# Editing a minibinder against the ribonuclease VapC

Target, bacterial ribonuclease VapC: MILLDTNVLSALMRREADPVVVAWLDAQPPESIWTTAITVFEIRFGLEILAKGRKRKALEEAFASALAEDFDGRILAFDQAAADAAATIAARQREAGRTVEIRDVQIAGIAVARKATVTTRNTRHFAGTGITLIDPWAG

Starting binder, 86 residues: MKITAIRYREDGENFVVIFILDDDNKLTIYEFEEDDDGKLTLISSSSRTFSQFGHLMFLSQLINVSEELEDDPDVSDIDLDFEEER

A model of the two together, with the target as the first chain:
Amino acid sequence: MILLDTNVLSALMRREADPVVVAWLDAQPPESIWTTAITVFEIRFGLEILAKGRKRKALEEAFASALAEDFDGRILAFDQAAADAAATIAARQREAGRTVEIRDVQIAGIAVARKATVTTRNTRHFAGTGITLIDPWAG
Amino acid sequence: MKITAIRYREDGENFVVIFILDDDNKLTIYEFEEDDDGKLTLISSSSRTFSQFGHLMFLSQLINVSEELEDDPDVSDIDLDFEEER
């Protein structure tokens, strides 16, 4: 179980998307790739603040299609077990003097609760969490 | 099969970008220049086949092209689901 977070999705959305990241994604077992409700919220919020119109509608339909066809319902919730794990992670990050980013902590909490691997470019954000990390750019 | 088109104007020239995702996860992107008579001249094309996540890649490219344009693109003018090409 490998979680694609918003950082990985945002990197794929760049004009010059890194072919290493795309090739890495293409090589993974299909059922191994998941996203989270946190990432769904972030993308949907970005779409909701766009002006209503045909552009926004096209983007909404494309995102819904990706969730339905590519992820096939593999979207992890932020449940109580994830919340408990996230609280522990946040407290440890604060004790280490680190800035606590709530969305990163919530994704980390989901990963701890589900024993999932997280994809990230910023492995330092998750240092000391005990989470298995993959950096798709490390190639 | 998904098809979306974006029409925009830049530096006094009209352009059309067509995105096609087929059932085999092949994503094709055509860029055309449109003259005053509505004739399209191909400027560039690219395609790539993915083993999976073709819809995510389609979304990614649609976002990238839409965000790079100085003018808000009018997706509706060239929507192949409704109307003939222009």

The site is mostly helical. Target L9, M13, L25, I33, L59, F63 and F71 form a hydrophobic surface, bordered by acidic D26, E69 and D70 and basic R14, R15 and K55. The binder covers it with its first helix and the preceding loop.

All structures and outcomes here come from computation, and none from experiment. Each variant is made from and compared with the template, the best design so far, which is initially the starting binder. Edits always refer to binder residues.

## 1. F53Q/S66Q/E68Q

F53Q/S66Q/E68Q is predicted to be severely damaging. In the template, binder loop residue F53 rests against target L25, I33, D70 and F71. On the binder helix, S66 touches target K55, and E68 has no steady partner. The variant cannot be placed reliably. Putting a polar amide in a mostly hydrophobic patch is a plausible cause, though the edits are not tested separately.

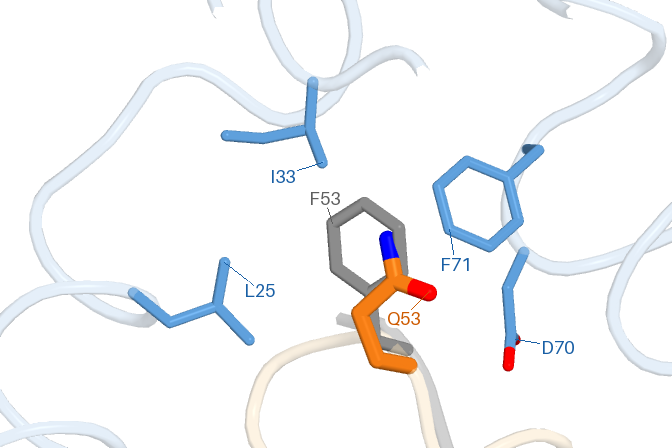
F53Q beside target L25, I33, D70 and F71, with the old side chain gray, the new one orange and target residues blue. Here and below, any dashes link polar atoms that lie close in one sampled model; the discussion ignores those that don't recur across predictions.

## 2. L56W/L59I/I63E

L56W/L59I/I63E comes out behind in the prediction. These helix positions all meet nonpolar side chains: binder L56 touches target L9, binder L59 touches target L59, A62 and F63, and binder I63 touches target M13 and L59. The new arrangement is uncertain, but added bulk, altered branching or a buried charge could each spoil the fit.

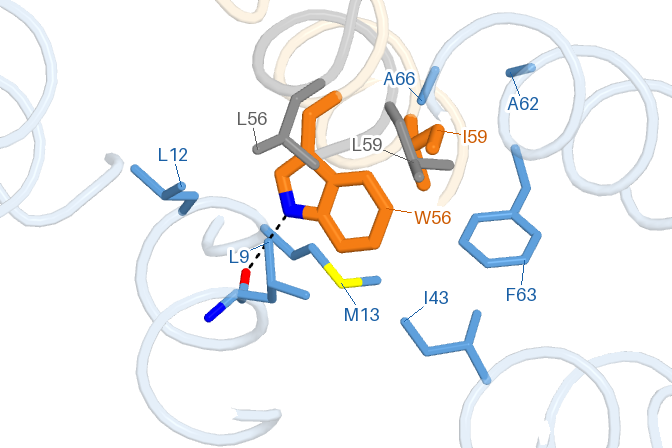
L56W and L59I among target L9, L12, M13, A62 and F63.

## 3. L56D/S60D

The prediction puts L56D/S60D far behind. Binder L56 normally lies against target L9, while binder S60, a helical turn away, hydrogen bonds to the backbone of target L12. No dependable complex emerges. Carboxylates are costly to remove from water, and this surface probably offers little compensation.

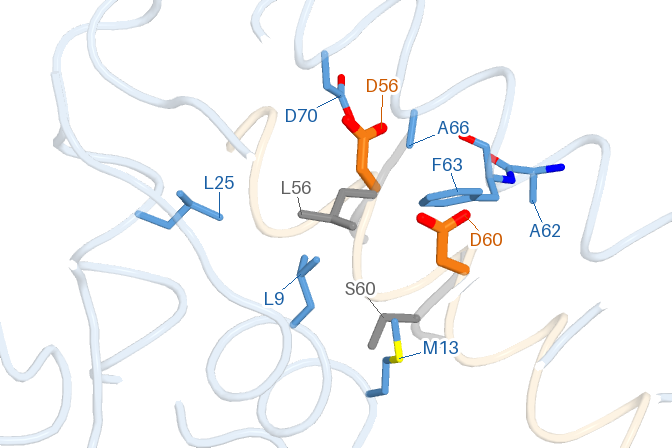
L56D and S60D overlaid on the template pose, with target L9, M13, L25 and D70.

## 4. L59K/P73R

L59K/P73R is predicted to bind much more weakly. Binder L59 sits among target L59, A62 and F63, whereas binder loop residue P73 only grazes target K55. Burying a charged lysine is therefore the likelier problem, although the variant's position is too uncertain to show it.

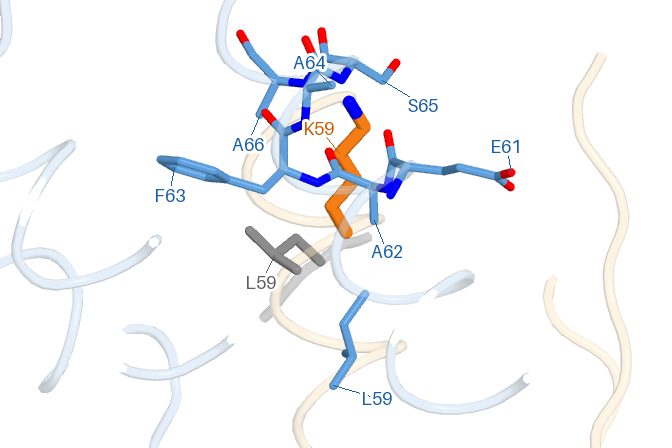
L59K overlaid on the template pose, with target L59, A62, F63 and A66.

## 5. R48M/L56I/E68Q

For R48M/L56I/E68Q, weaker binding is predicted. Binder strand residue R48 brushes target V22 and A23, binder E68 has no stable contact, and binder L56 meets target L9. The new contacts are unresolved. Isoleucine branches closer to the backbone than leucine, so shape may matter at position 56 as well as hydrophobicity.

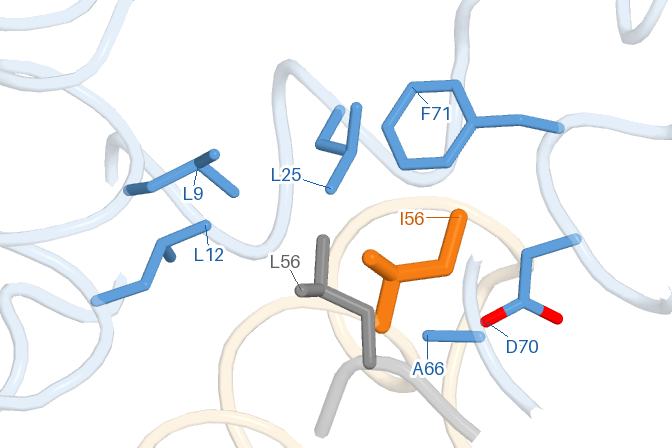
L56I overlaid on the template pose, with target L9, L12, L25 and D70.

## 6. H55Q/L56Y

H55Q/L56Y comes out far behind in the prediction. Binder H55 lies against target S65, A66, E69 and D70, and the backbones of binder H55 and L56 both hydrogen bond to target D70. The variant finds no trustworthy placement. A bulky tyrosine near target L9 might push the start of the helix away from those bonds.

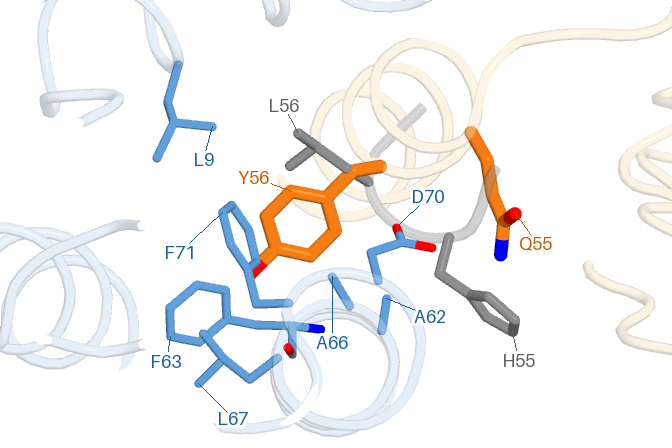
L56Y and H55Q overlaid on the template pose, with target L9, A66, D70 and F71.

## 7. K2E/V75A

K2E/V75A is predicted to be tolerated, with no real gain, so the template stays. Binder K2, on the first strand, skims target E61 and S65, and glutamate keeps only the faint touch on S65. Shortening binder loop residue V75 removes its contact with target K55. Neither position seems to contribute much in this template.

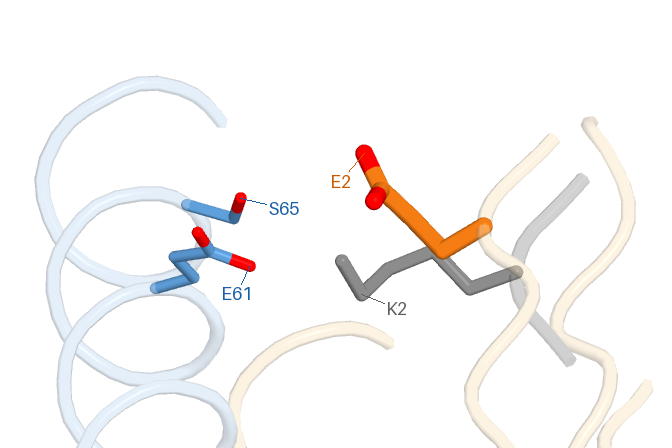
K2E beside target E61 and S65.

## 8. F53T/D77K

F53T/D77K is predicted to be damaging. Binder loop residue D77 has no steady contact, which points suspicion at position 53. Threonine is probably too short to replace the ring against target L25, I33 and F71, but there is no reliable structure to confirm this.

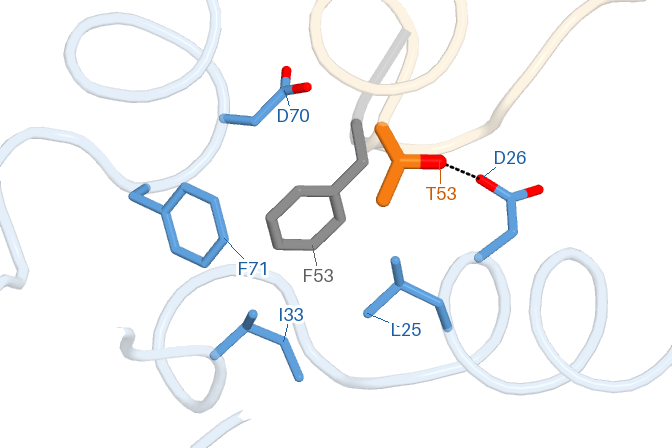
F53T beside target L25, I33, D70 and F71.

## 9. S60I/N64E

Much weaker binding is predicted for S60I/N64E. In the template helix, S60 and N64 hydrogen bond to the backbone of target L12 and R14, respectively. How the variant sits is unclear. Neither new side chain can donate a hydrogen bond, and the branching of isoleucine or the charge of glutamate may also fit poorly.

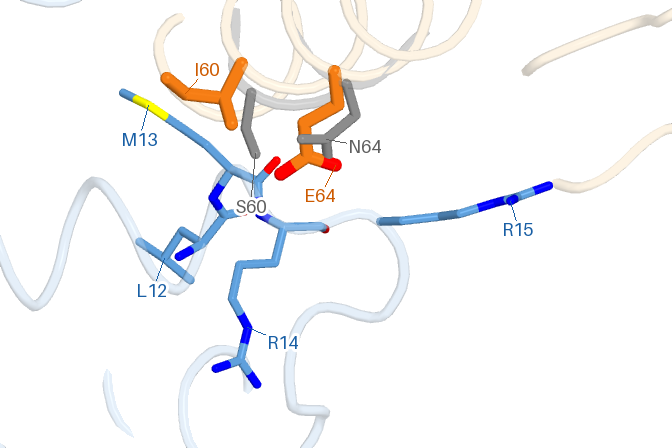
N64E and S60I overlaid on the template pose, with target L12, M13, R14 and R15.

## 10. D11N/H55Q/E68A

D11N/H55Q/E68A comes out level in the prediction and is not kept. Binder Q55 preserves the histidine's contacts and adds a hydrogen bond to target E69, while binder positions 11 and 68 remain without steady partners. Binder Q52 loses contacts with target D26 and P30, perhaps offsetting the gain. Tolerance of H55Q here suggests that L56Y is the main liability in variant 6.

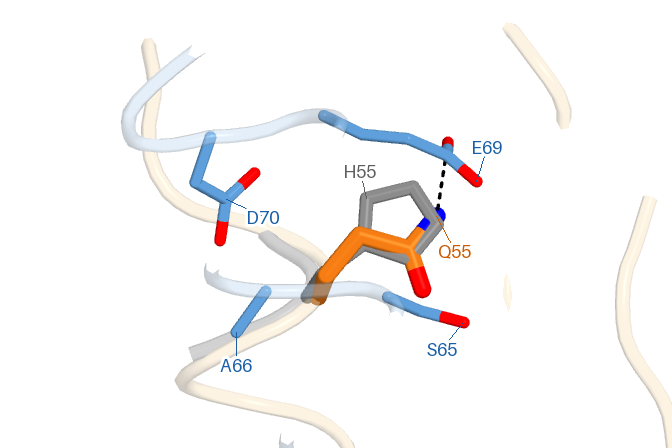
H55Q beside target S65, A66, E69 and D70.

## 11. F50Y/F53Q/E68D

F50Y/F53Q/E68D falls behind in the prediction. Binder strand residue F50, which touches target V22, gains a hydroxyl, and binder position 53 again loses its ring. The complex is poorly defined, but the result fits a need for hydrophobic cover over target L25, I33 and F71.

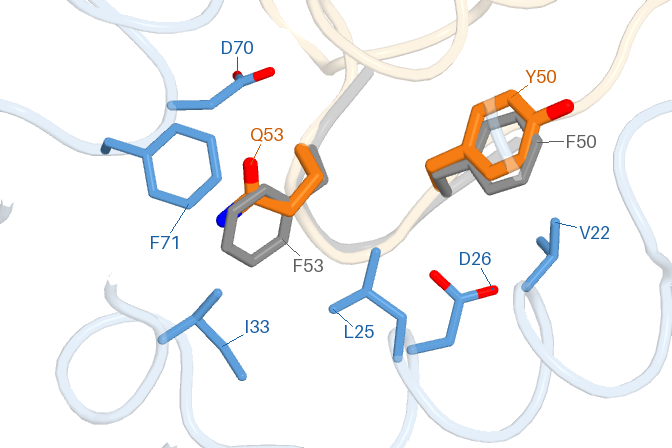
F53Q and F50Y beside target V22, L25, I33 and F71.

## 12. F53Q/L59I

F53Q/L59I is predicted to bind more weakly. The edits affect separate hydrophobic contacts, one around target I33 and F71, the other around target A62 and F63. With no convincing model of the complex, the lost ring and the changed branching both remain possible causes.

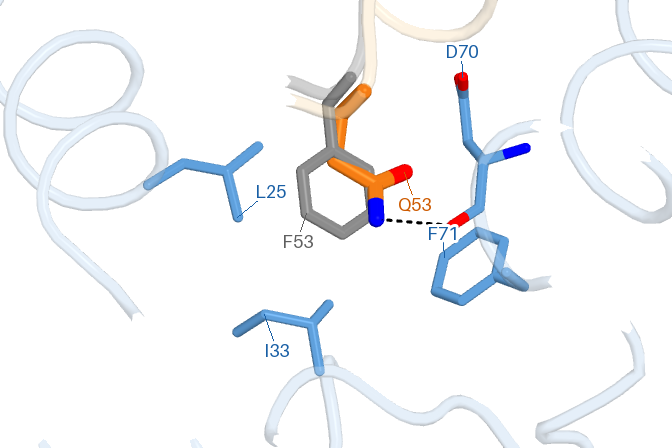
F53Q beside target L25, I33, D70 and F71.

## 13. S51N/H55N

S51N/H55N is predicted to be advantageous and becomes the template. Binder N55 keeps the backbone bond to target D70 and adds side-chain hydrogen bonds to target E69 and D70. In the loop, binder N51 still touches target D26 but gives up the serine's hydrogen bonds.

Elsewhere, binder K2 gains a salt bridge to target E69 and binder L59 reaches target M13, while binder Q52 and S66 lose contacts. A short amide donating to the acidic pair is an appealing explanation, but neither edit is isolated.

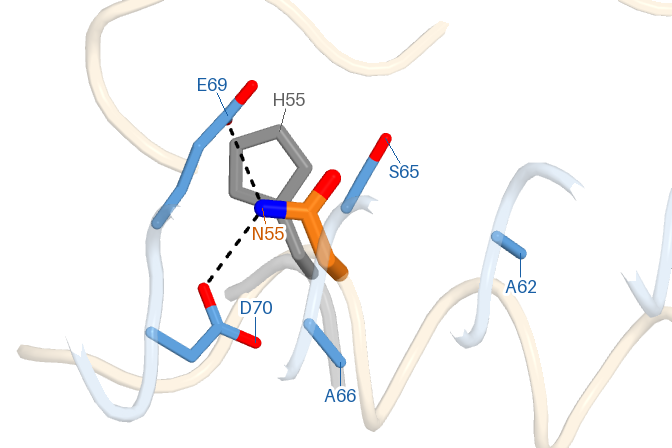
H55N beside target S65, A66, E69 and D70.

## 14. N51K/S60G/N64S

N51K/S60G/N64S comes out ahead in the prediction, and all three edits are carried forward. Binder K51 gains a hydrogen bond to the backbone of target D26. Binder G60 loses the serine's bond to target L12 and only grazes target M13, while binder S64 stays against target R15.

Binder Q61 now touches target R15 and bonds to its backbone, although binder E68 and D72 lose target R54. The smaller side chains may let the helix settle against the target loop.

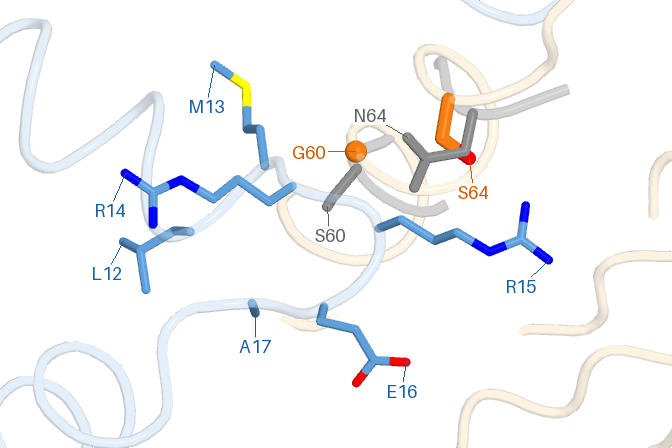
N64S and S60G beside target L12, M13, R14 and R15.

## 15. F53Y/L56F/L59S

F53Y/L56F/L59S is predicted to be highly damaging. In this template, binder L56 contacts target L9, L12 and M13, with binder F53 and L59 covering the adjoining hydrophobic surface. The variant has no credible placement. Crowding at positions 53 and 56 or a gap left by serine at 59 could explain the loss.

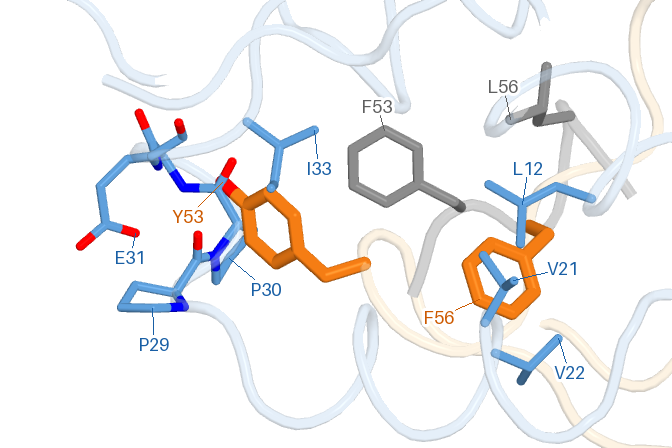
L56F and F53Y overlaid on the template pose, with target L12, V22, P30 and I33.

## 16. Q52G/G60Q

The prediction places Q52G/G60Q behind the template. Binder Q60 reaches target L12, M13 and A17 and bonds to the backbone of target R14. However, glycine at binder position 52 loses the hydrogen bonds to the backbone of target L25 and Q28. The binder also shifts, and its L56 and F58 lose target M13 and A62, respectively. These losses may outweigh the new contacts.

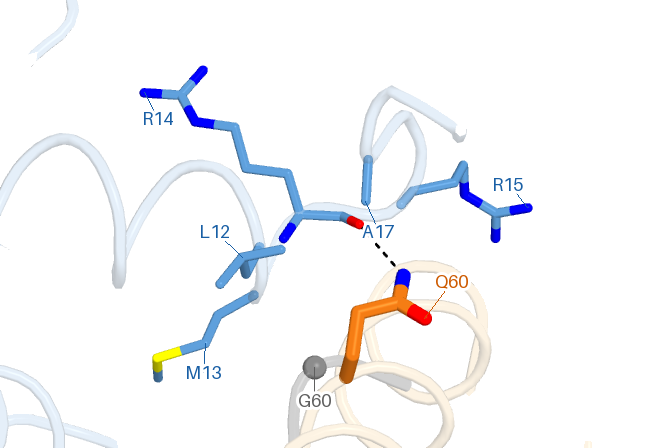
G60Q beside target L12, M13, R14 and A17.

## 17. K51H/D72Q

K51H/D72Q is predicted to be neutral, leaving the template unchanged. Binder H51 stays against target D26 but loses the bond to its backbone. Binder loop residue Q72 gains a contact with target R54, as does binder E68. Small gains and losses at the rim appear to cancel.

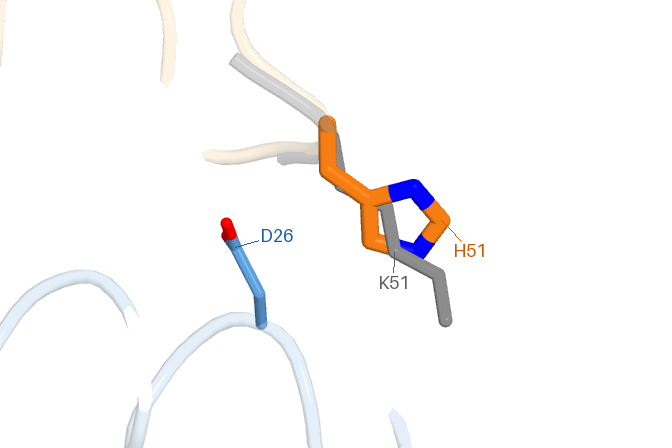
K51H beside target D26.

## 18. Q52G/F58H/G60Q

Q52G/F58H/G60Q is predicted to be tolerated but is not kept. Binder G52 again loses the bonds to target L25 and Q28, and binder Q60 again bonds to target R14. On the binder helix, H58 only brushes target A62, where phenylalanine made firmer contact. F58H alone separates this from variant 16, and the contacts do not explain the milder result.

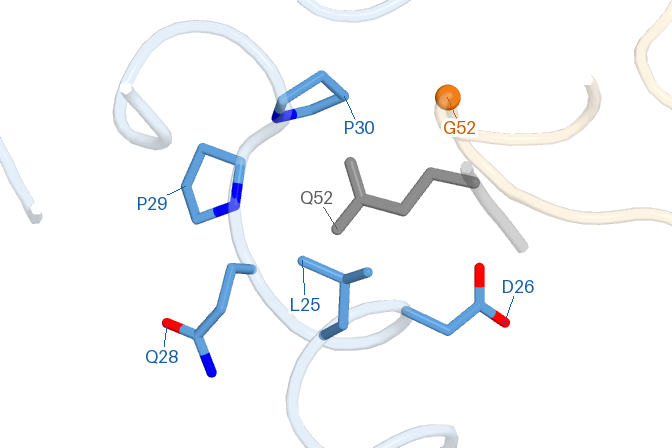
Q52G beside target L25, D26, Q28 and P30.

## 19. L80Y/F82Y

L80Y/F82Y is predicted to bind more tightly, and both edits are kept. Neither original residue, on the binder's fifth strand, touches the target steadily. Binder Y80 now lies against target R54 and K55, and binder Y82 against target A58. Tyrosine plausibly suits this rim because its ring can cover nonpolar atoms while its hydroxyl stays hydrated. Each edit's share is unknown.

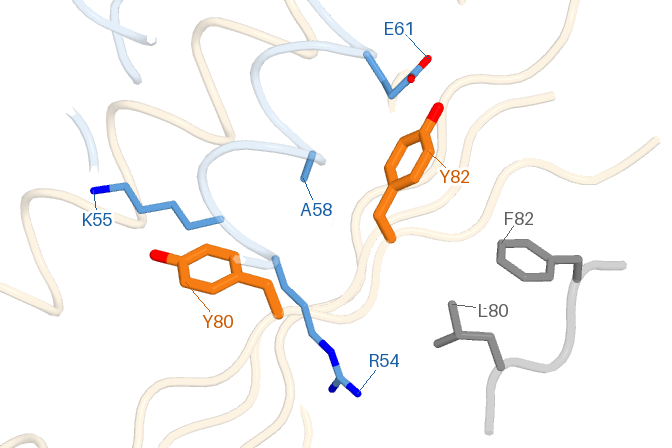
L80Y and F82Y beside target R54, K55, A58 and E61, with the old binder overlaid on the new pose.

## What the predictions favor

Variant 19 is the best design overall and comes out far ahead of the start in the prediction. It carries S51K/H55N/S60G/N64S/L80Y/F82Y.

Final binder: MKITAIRYREDGENFVVIFILDDDNKLTIYEFEEDDDGKLTLISSSSRTFKQFGNLMFLGQLISVSEELEDDPDVSDIDYDYEEER

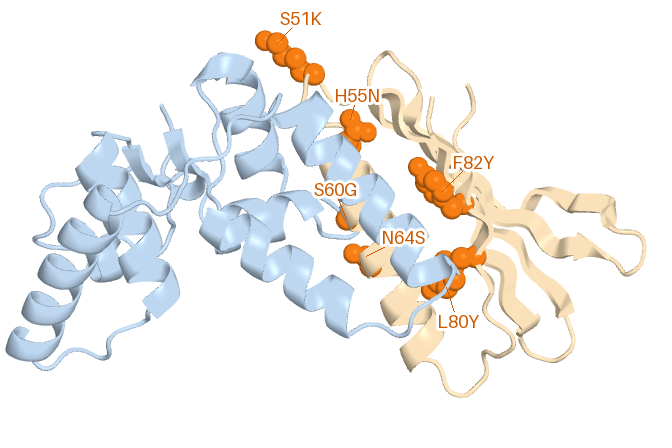
The final complex, with the target pale blue, the binder pale orange and side chains that differ from the start as orange spheres.

The predictions favor a closely fitted hydrophobic center: binder F53 against target L25, I33 and F71, binder L56 against target L9, L12 and M13, and binder L59 against target M13, L59, A62 and F63. Every variant that alters one of these three falls behind, though always alongside other edits. Binder L62 and I63 extend this face over target L59.

Around the center, the favored design uses polar side chains. Binder N55 hydrogen bonds to target E69 and D70, while binder K51 and Q52 hold the target backbone from L25 to Q28. Small residues at binder positions 60 and 64 accompany the bonds from binder Q61 to target R14 and R15, although glutamine at 60 is tolerated in one combination. Tyrosines at binder positions 80 and 82 together extend the interface over target R54, K55 and A58.

The predictions argue against charged or small polar side chains in the hydrophobic center, against aromatic rings at binder position 56, and against assuming that isoleucine can replace leucine at 56 or 59. They leave more freedom at the rim, provided the central phenylalanine and leucines stay in place.